Target, a glutaredoxin from Thermodesulfobacteriota: MALEIRIYTLSTCSHCKAAKEFLNECGASYDCIELDLLAGEERVDRLNEVIRYNPSISFPTILVGDEVIVGFQEQRLREVLEL

Starting binder, a nanobody: QVQLVESGGGLVQAGGSLRLSCAASGNIPDLNLVGWYRQTPGSQRELVATIRNYKGRFAGNTNYVDSVKGRFTISGDNAKNTVYLQMSSLKPEDTAVYYCNLHDLTELEEETIQYWGQGTQVTVSS

Modelled complex:
Amino acid sequence: MALEIRIYTLSTCSHCKAAKEFLNECGASYDCIELDLLAGEERVDRLNEVIRYNPSISFPTILVGDEVIVGFQEQRLREVLEL
Amino acid sequence: QVQLVESGGGLVQAGGSLRLSCAASGNIPDLNLVGWYRQTPGSQRELVATIRNYKGRFAGNTNYVDSVKGRFTISGDNAKNTVYLQMSSLKPEDTAVYYCNLHDLTELEEETIQYWGQGTQVTVSS
Repeated sequence: MALEIRIYTLSTCSHCKAAKEFLNECGASYDCIELDLLAGEERVDRLNEVIRYNPSISFPTILVGDEVIVGFQEQRLREVLEL
Repeated sequence: QVQLVESGGGLVQAGGSLRLSCAASGNIPDLNLVGWYRQTPGSQRELVATIRNYKGRFAGNTNYVDSVKGRFTISGDNAKNTVYLQMSSLKPEDTAVYYCNLHDLTELEEETIQYWGQGTQVTVSS
């Protein structure tokens, strides 16, 4: 069964782009939420989701199943994705 | 620049109640997320509860860590720029320094801009 992957990003963030490129190269399916493209209450509500997993609210924040990966940590992602 | 000032901490017996206040002043951003955190010696600060703020209106959209659900309530007073943490059914394990935090969500950066209060001690005796 494939792991559920969600990534919280900013459109201007180079580490976020690198993380998405890595996931794409791995053939992973993931849900991407690009926070700076959201406005108003929706932006705040989504960041209220992020803070539960990453209290610093930094980007990218990557959820893989039950694991939380803060920033683009390629080796950690390989381990969690069993690559 | 935002300043946060906590108040309302103190000594209380198990089963008791306290209300913490966090008064915000300065250039408060239109989009922000206010939270209460707590810390015991030797541990990292842990999130307790959050409430969102949009243009001076605290919404009822709140988060709680599982250990405080049903016992703690976070709320806000728009007119006073003040967030409260109502703590009920207090347990000795709730003993900690409680900090107020504000994340500025108006202009997002790779690490959000944060402001912290100085903390207020809550001690729950058995």

The target offers a hydrophobic patch (Val44, Leu47, Ile51, Ile57), with charged Glu41 and Arg43 nearby and Cys13 further along. Numbering runs sequentially along each chain, not by an antibody scheme. All structures and binding outcomes here are computed, not measured.

## Glu109 to Lys

The binder's CDR3 Glu109 grazes target Leu10 and Phe59. Is a Lys variant worth making for tighter binding?

Prediction: No, it probably binds worse. No reliable pose emerges, leaving the cause unclear.

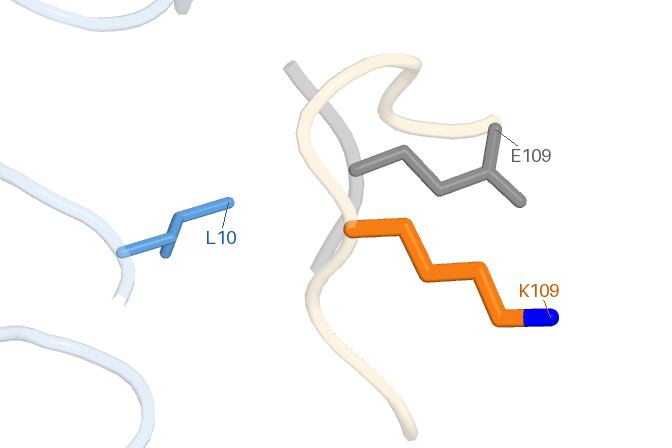
Glu109 to Lys near Leu10, with the old side chain gray, the new orange and target residues blue. The close-ups each come from a single predicted structure, whose polar contacts are dashed; the text goes by what most predictions agree on, which may be fewer bonds.

## Thr112 to Asp

CDR3 Thr112 hydrogen-bonds to the target backbone at Ser56 and Ile57, and rests against Ile57. Would Asp make a poorer binder?

Prediction: Yes, a poorer one. The pose becomes uncertain; a carboxylate may sit badly beside backbone carbonyls.

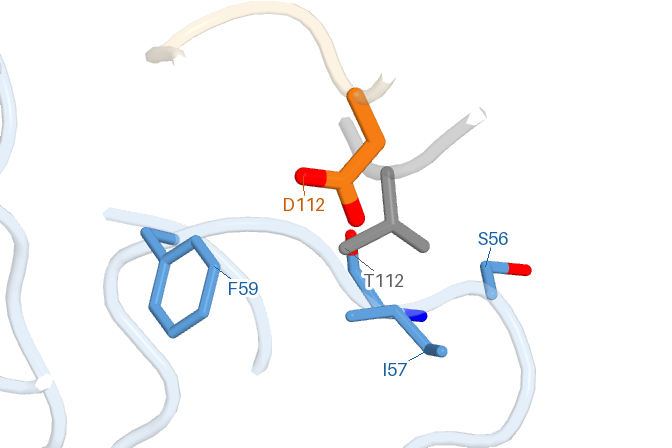
Thr112 to Asp near Ser56, Ile57 and Phe59.

## Arg52 to Leu and Thr112 to Gln

CDR2 Arg52 touches target Val44 and forms salt bridges with Glu41 and Asp45, while Thr112 holds the Ser56–Ile57 backbone. Could Leu52 plus Gln112 weaken the interaction?

Prediction: Unlikely; they should strengthen it greatly, and this becomes the current lead. The pose shifts: Leu52 meets target Ile51, and Gln112 bonds to Ile57's backbone. Binder Leu31 and Leu33 reach target Leu47 and Ile57 respectively, while binder Thr50 loses its contacts. Better hydrophobic packing may explain the gain, but neither mutation can be credited alone.

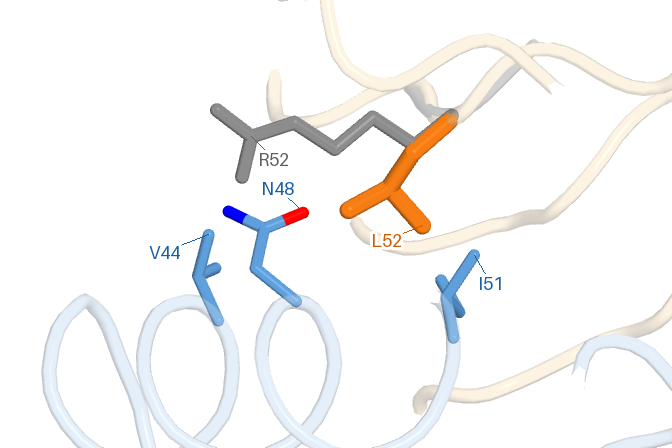
Arg52 to Leu near Val44, Asn48 and Ile51, with the old binder overlaid on the new pose.

## Tyr54 to Phe

CDR2 Tyr54 lies against target Gly40, Glu41 and Val44. How does Phe alter the interaction?

Prediction: It leaves binding about the same, so the lead stands. The contacts persist, suggesting the hydroxyl is dispensable.

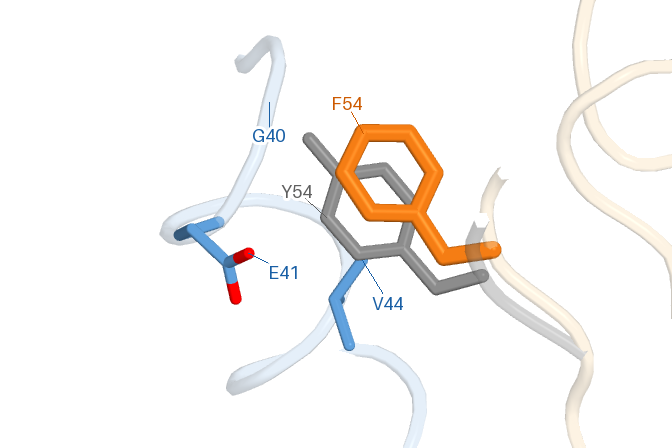
Tyr54 to Phe beside Gly40, Glu41 and Val44.

## Glu109 to Lys

In the current lead, Glu109 brushes target Leu10 and Thr12. Is Lys an improvement here?

Prediction: Yes, an improvement, and it is kept. Lys109 only skims Leu10, so contacts do not explain it. Positive charge may suit this net acidic target, but the earlier loss shows that the effect depends on the surrounding design.

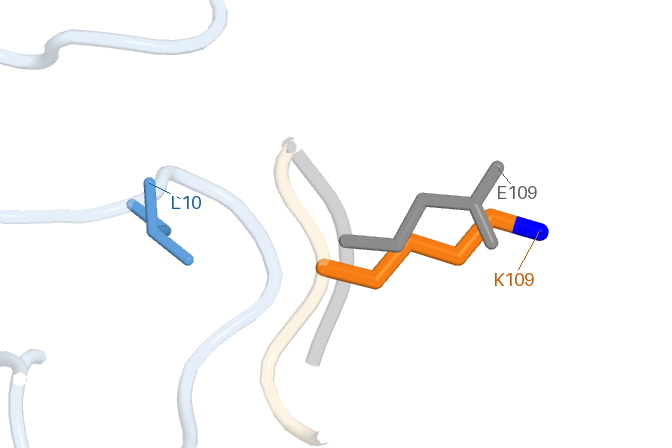
Glu109 to Lys near Leu10.

## Glu107 to Arg

CDR3 Glu107 has no lasting target contact. Is an Arg variant worth synthesizing?

Prediction: Yes, it likely binds better, and it becomes the lead. Arg107 has no lasting contact either, but binder Gln112 adds a bond to target Ser56's backbone. Long-range electrostatics or a subtle loop adjustment could be responsible.

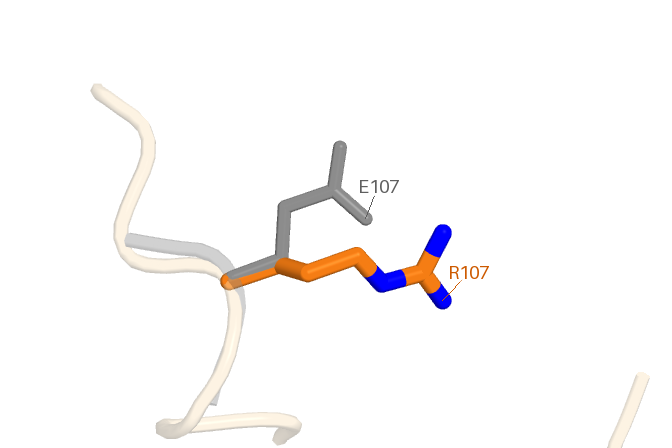
Glu107 to Arg, with no target residue close enough to draw.

## Gln112 to Ser

Gln112 now hydrogen-bonds to the target backbone at Ser56 and Ile57. Would Ser make a poorer binder?

Prediction: No, about as good as before; Gln stays. Ser112 holds no stable contact, so those bonds appear dispensable.

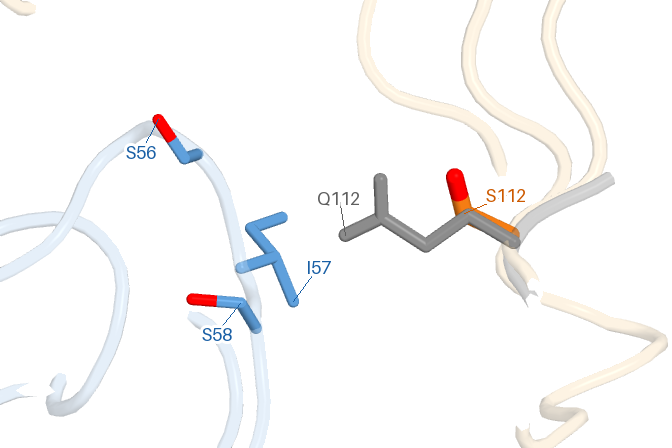
Gln112 to Ser near Ser56, Ile57 and Ser58.

## Leu105 to Trp and Gln112 to Tyr

CDR3 Leu105 nestles against target Leu47 and Ile57, its backbone bonded to Arg43. Gln112 bonds to the Ser56–Ile57 backbone. Could Trp105 plus Tyr112 weaken the interaction?

Prediction: Yes, they likely weaken it severely. Trp105 additionally reaches target Phe59, but Tyr112 loses its hold, and binder Leu52 and His103 leave target Ile51 and Ile57. Crowding is plausible, though this pair cannot show which mutation is responsible.

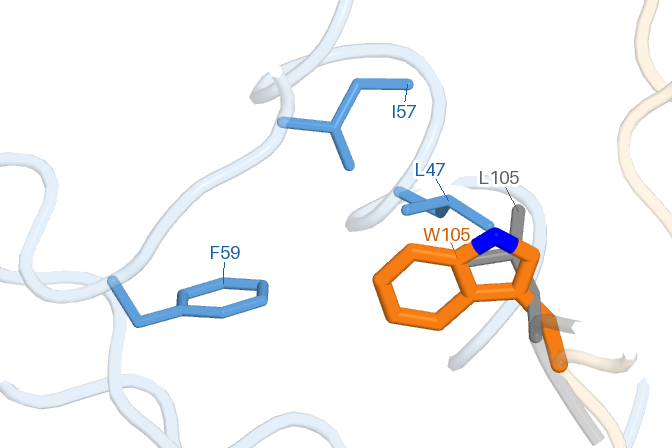
Leu105 to Trp among Leu47, Ile57 and Phe59.

## Glu110 to Gln

CDR3 Glu110 touches target Cys13 and hydrogen-bonds to His15. What does Gln do to the interaction?

Prediction: It leaves it essentially unaltered; Glu stays. Gln110 merely grazes target Leu10, Thr12 and Ser14, so neither the charge nor the His15 bond seems essential.

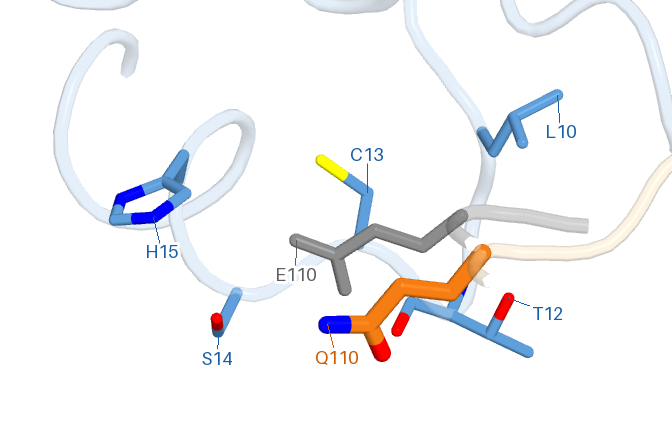
Glu110 to Gln near Leu10, Thr12, Cys13, Ser14 and His15.

## Tyr54 to Phe

Tyr54 still covers target Gly40, Glu41 and Val44. With Arg107 and Lys109 present, does Phe improve on the lead?

Prediction: No, roughly equal, and Tyr stays. Again the ring alone preserves the contacts.

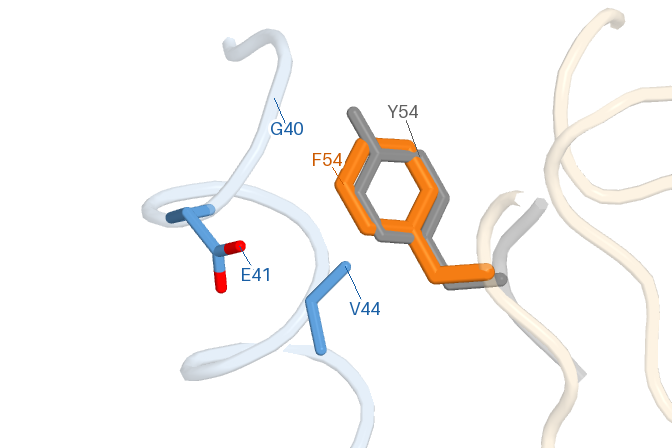
Tyr54 to Phe against Gly40, Glu41 and Val44.

## Glu110 to Asp

Glu110 reaches target Cys13 and His15. Is the shorter Asp worth making?

Prediction: No, it probably binds worse. Asp110 has no persistent contact. Since Gln is tolerated, length may matter more than charge.

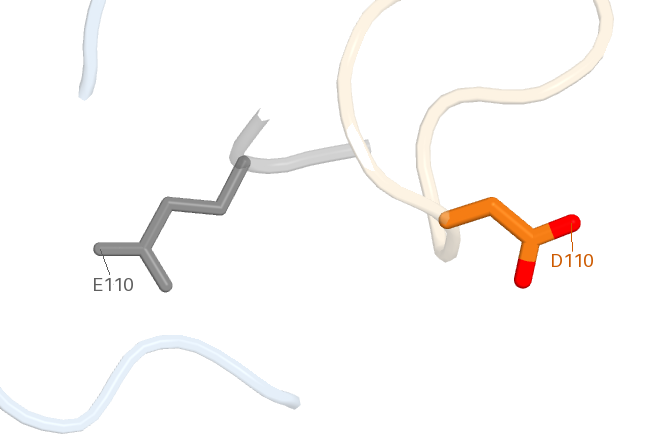
Glu110 to Asp, with the old binder overlaid on the new pose and no target residue near enough to draw.

## Tyr54 to Phe and Leu105 to Gln

Tyr54 sits on target Gly40, Glu41 and Val44, and Leu105 on Leu47 and Ile57. Would Phe54 with Gln105 make a poorer binder?

Prediction: Yes, a far poorer one, with no trustworthy pose. Phe54 alone is neutral, which points to Gln105, probably because a polar amide suits the hydrophobic patch badly.

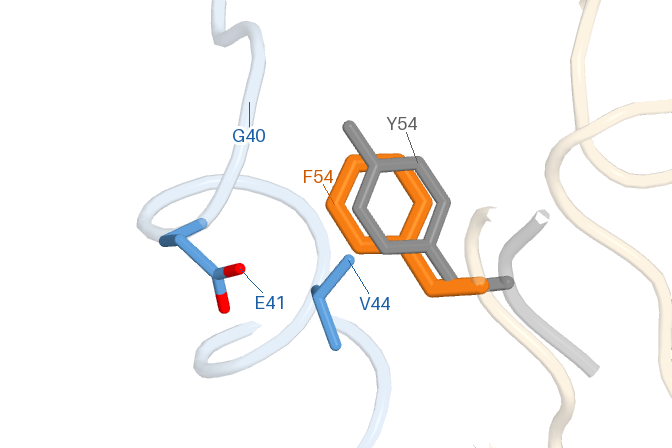
Tyr54 to Phe near Gly40, Glu41 and Val44.

## Thr106 to Glu

CDR3 Thr106 bonds to target Arg43 through its own backbone. Could Glu weaken the interaction?

Prediction: Unlikely; it should stay similar, and Thr remains. The bond survives, as befits a backbone contact, and no salt bridge appears.

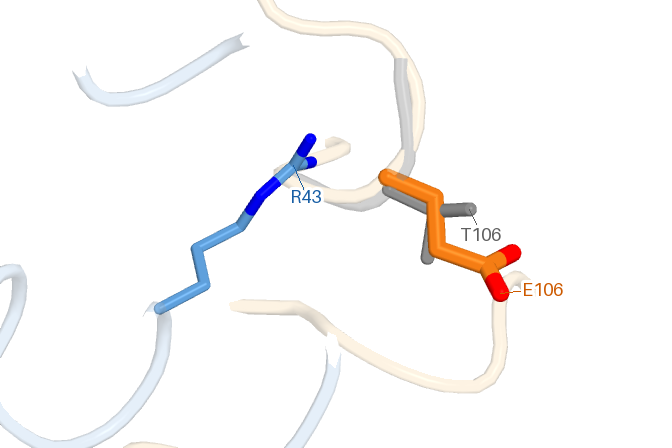
Thr106 to Glu beside Arg43.

## Gln112 to Asn

Gln112 bonds to the backbone of target Ser56 and Ile57. How does Asn change binding?

Prediction: The interaction is diminished. Asn112 keeps only the Ser56 bond. Ser loses both without penalty, however, so lost bonds alone do not explain this.

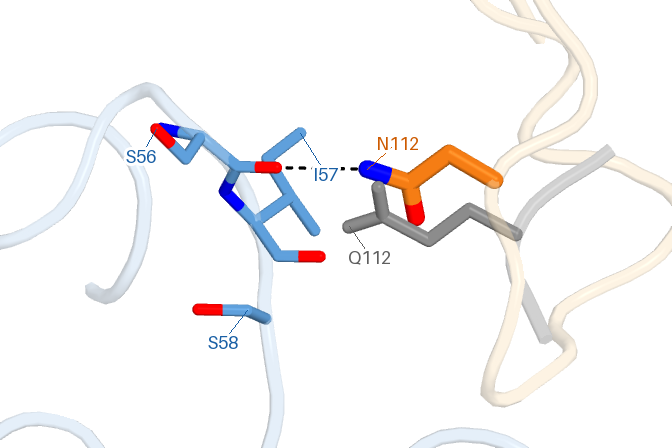
Gln112 to Asn near Ser56, Ile57 and Ser58.

## Glu110 to Tyr

Glu110 contacts target Cys13 and His15. Is Tyr an improvement on the lead?

Prediction: No, a large step backward. Tyr110 rests on target Thr12 instead, and binder Gln112 loses its Ser56 bond. The bulky ring may displace the loop.

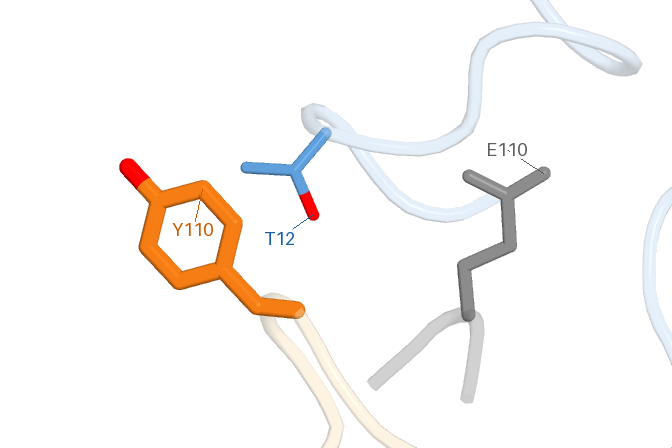
Glu110 to Tyr near Thr12, with the old binder overlaid on the new pose.

## Leu31 to Phe

CDR1 Leu31 fits against target Arg43, Val44 and Leu47. Is a Phe variant worth synthesizing?

Prediction: No, it probably binds much worse. Phe31 keeps Val44 and Leu47, but binder Tyr54 leaves target Gly40 and Glu41, and Leu105 loses its Arg43 bond. Despite new contacts from binder Glu110 and Gln112, the ring seems to pry its neighbors off the helix.

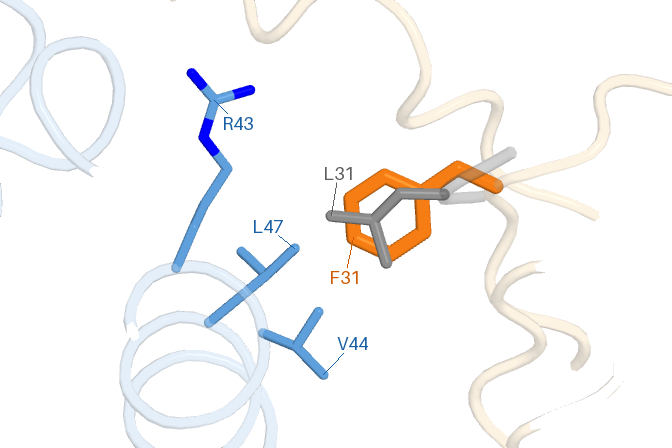
Leu31 to Phe beside Arg43, Val44 and Leu47.

## Leu105 to Gly

Leu105 covers target Leu47 and Ile57. Would Gly make a poorer binder?

Prediction: Yes, far poorer. The backbone bond to target Arg43 remains, but the side-chain packing vanishes and binder Leu108 leaves target Asp36. Gly probably opens a cavity and loosens the loop.

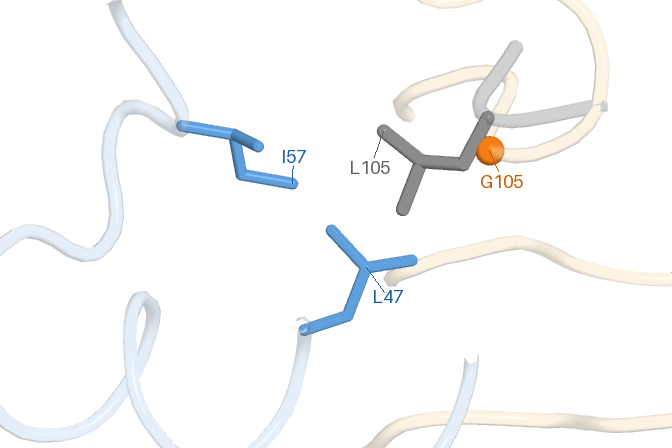
Leu105 to Gly near Leu47 and Ile57.

## His103 to Asp

CDR3 His103 leans on target Ile57. Could Asp weaken the interaction?

Prediction: Yes, it likely does. Asp103 only brushes target Ser56; a short, charged side chain presumably covers Ile57 poorly.

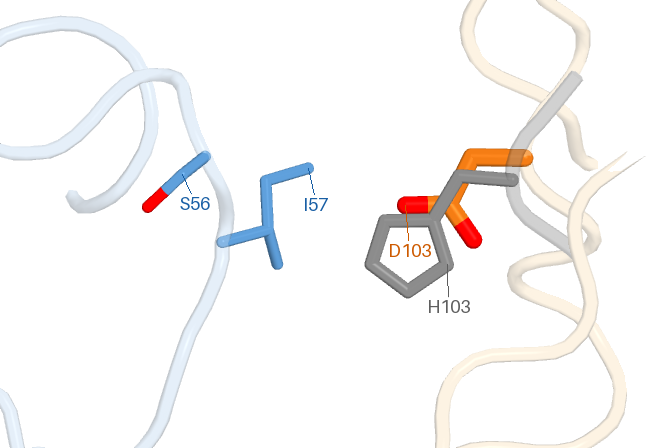
His103 to Asp near Ser56 and Ile57.

## Leu105 to Trp

Leu105 contacts target Arg43, Leu47 and Ile57. What does Trp do on its own?

Prediction: The interaction is sharply diminished. Trp105 adds target Phe59, but binder His103 leaves Ile57 and Gln112 loses both hydrogen bonds. The ring is probably too large, and could by itself account for the earlier Trp105–Tyr112 result.

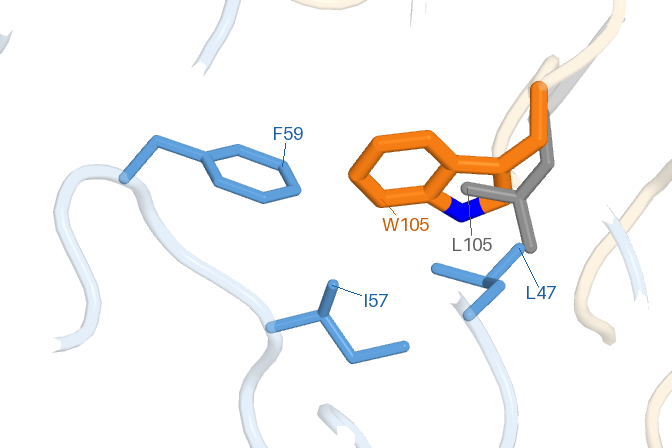
Leu105 to Trp against Leu47, Ile57 and Phe59.

## What this target wants

The best design carries Arg52 to Leu, Glu107 to Arg, Glu109 to Lys and Thr112 to Gln. It has a confidently modelled interface and is predicted to bind far better than the start.

Final binder: QVQLVESGGGLVQAGGSLRLSCAASGNIPDLNLVGWYRQTPGSQRELVATILNYKGRFAGNTNYVDSVKGRFTISGDNAKNTVYLQMSSLKPEDTAVYYCNLHDLTRLKEEQIQYWGQGTQVTVSS

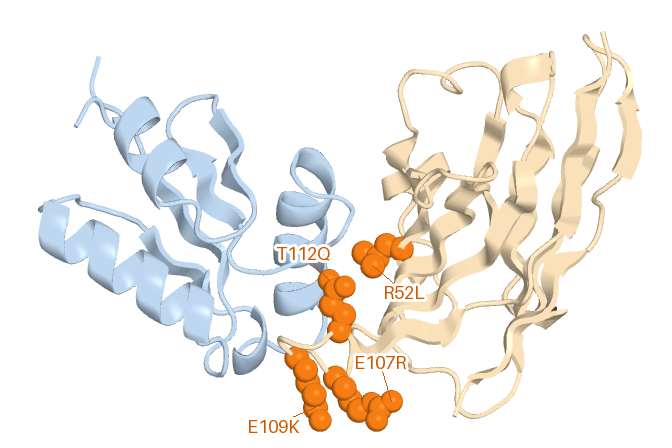
The final complex, target pale blue and binder pale orange, with changed side chains as orange spheres.

The predictions favor medium-sized hydrophobic side chains over the target's Val44, Leu47, Ile51 and Ile57. Binder Leu105 is especially particular: larger, smaller and polar replacements all fare badly. Leu31 is preferred to Phe, and His103 to Asp. Leu52 covers target Ile51, though its benefit is seen only together with Gln112. Binder Leu33 and Leu108 also pack against the target, but are untested.

Around that core, the predictions accept Tyr or Phe at binder position 54, Thr or Glu at 106, Glu or Gln at 110, and Gln or Ser at 112. They favor positive charge at 107 and 109 once Leu52 and Gln112 are present. They argue against bulky rings at 31, 105 and 110, against Asp at 103, 110 and 112, and against Asn at 112.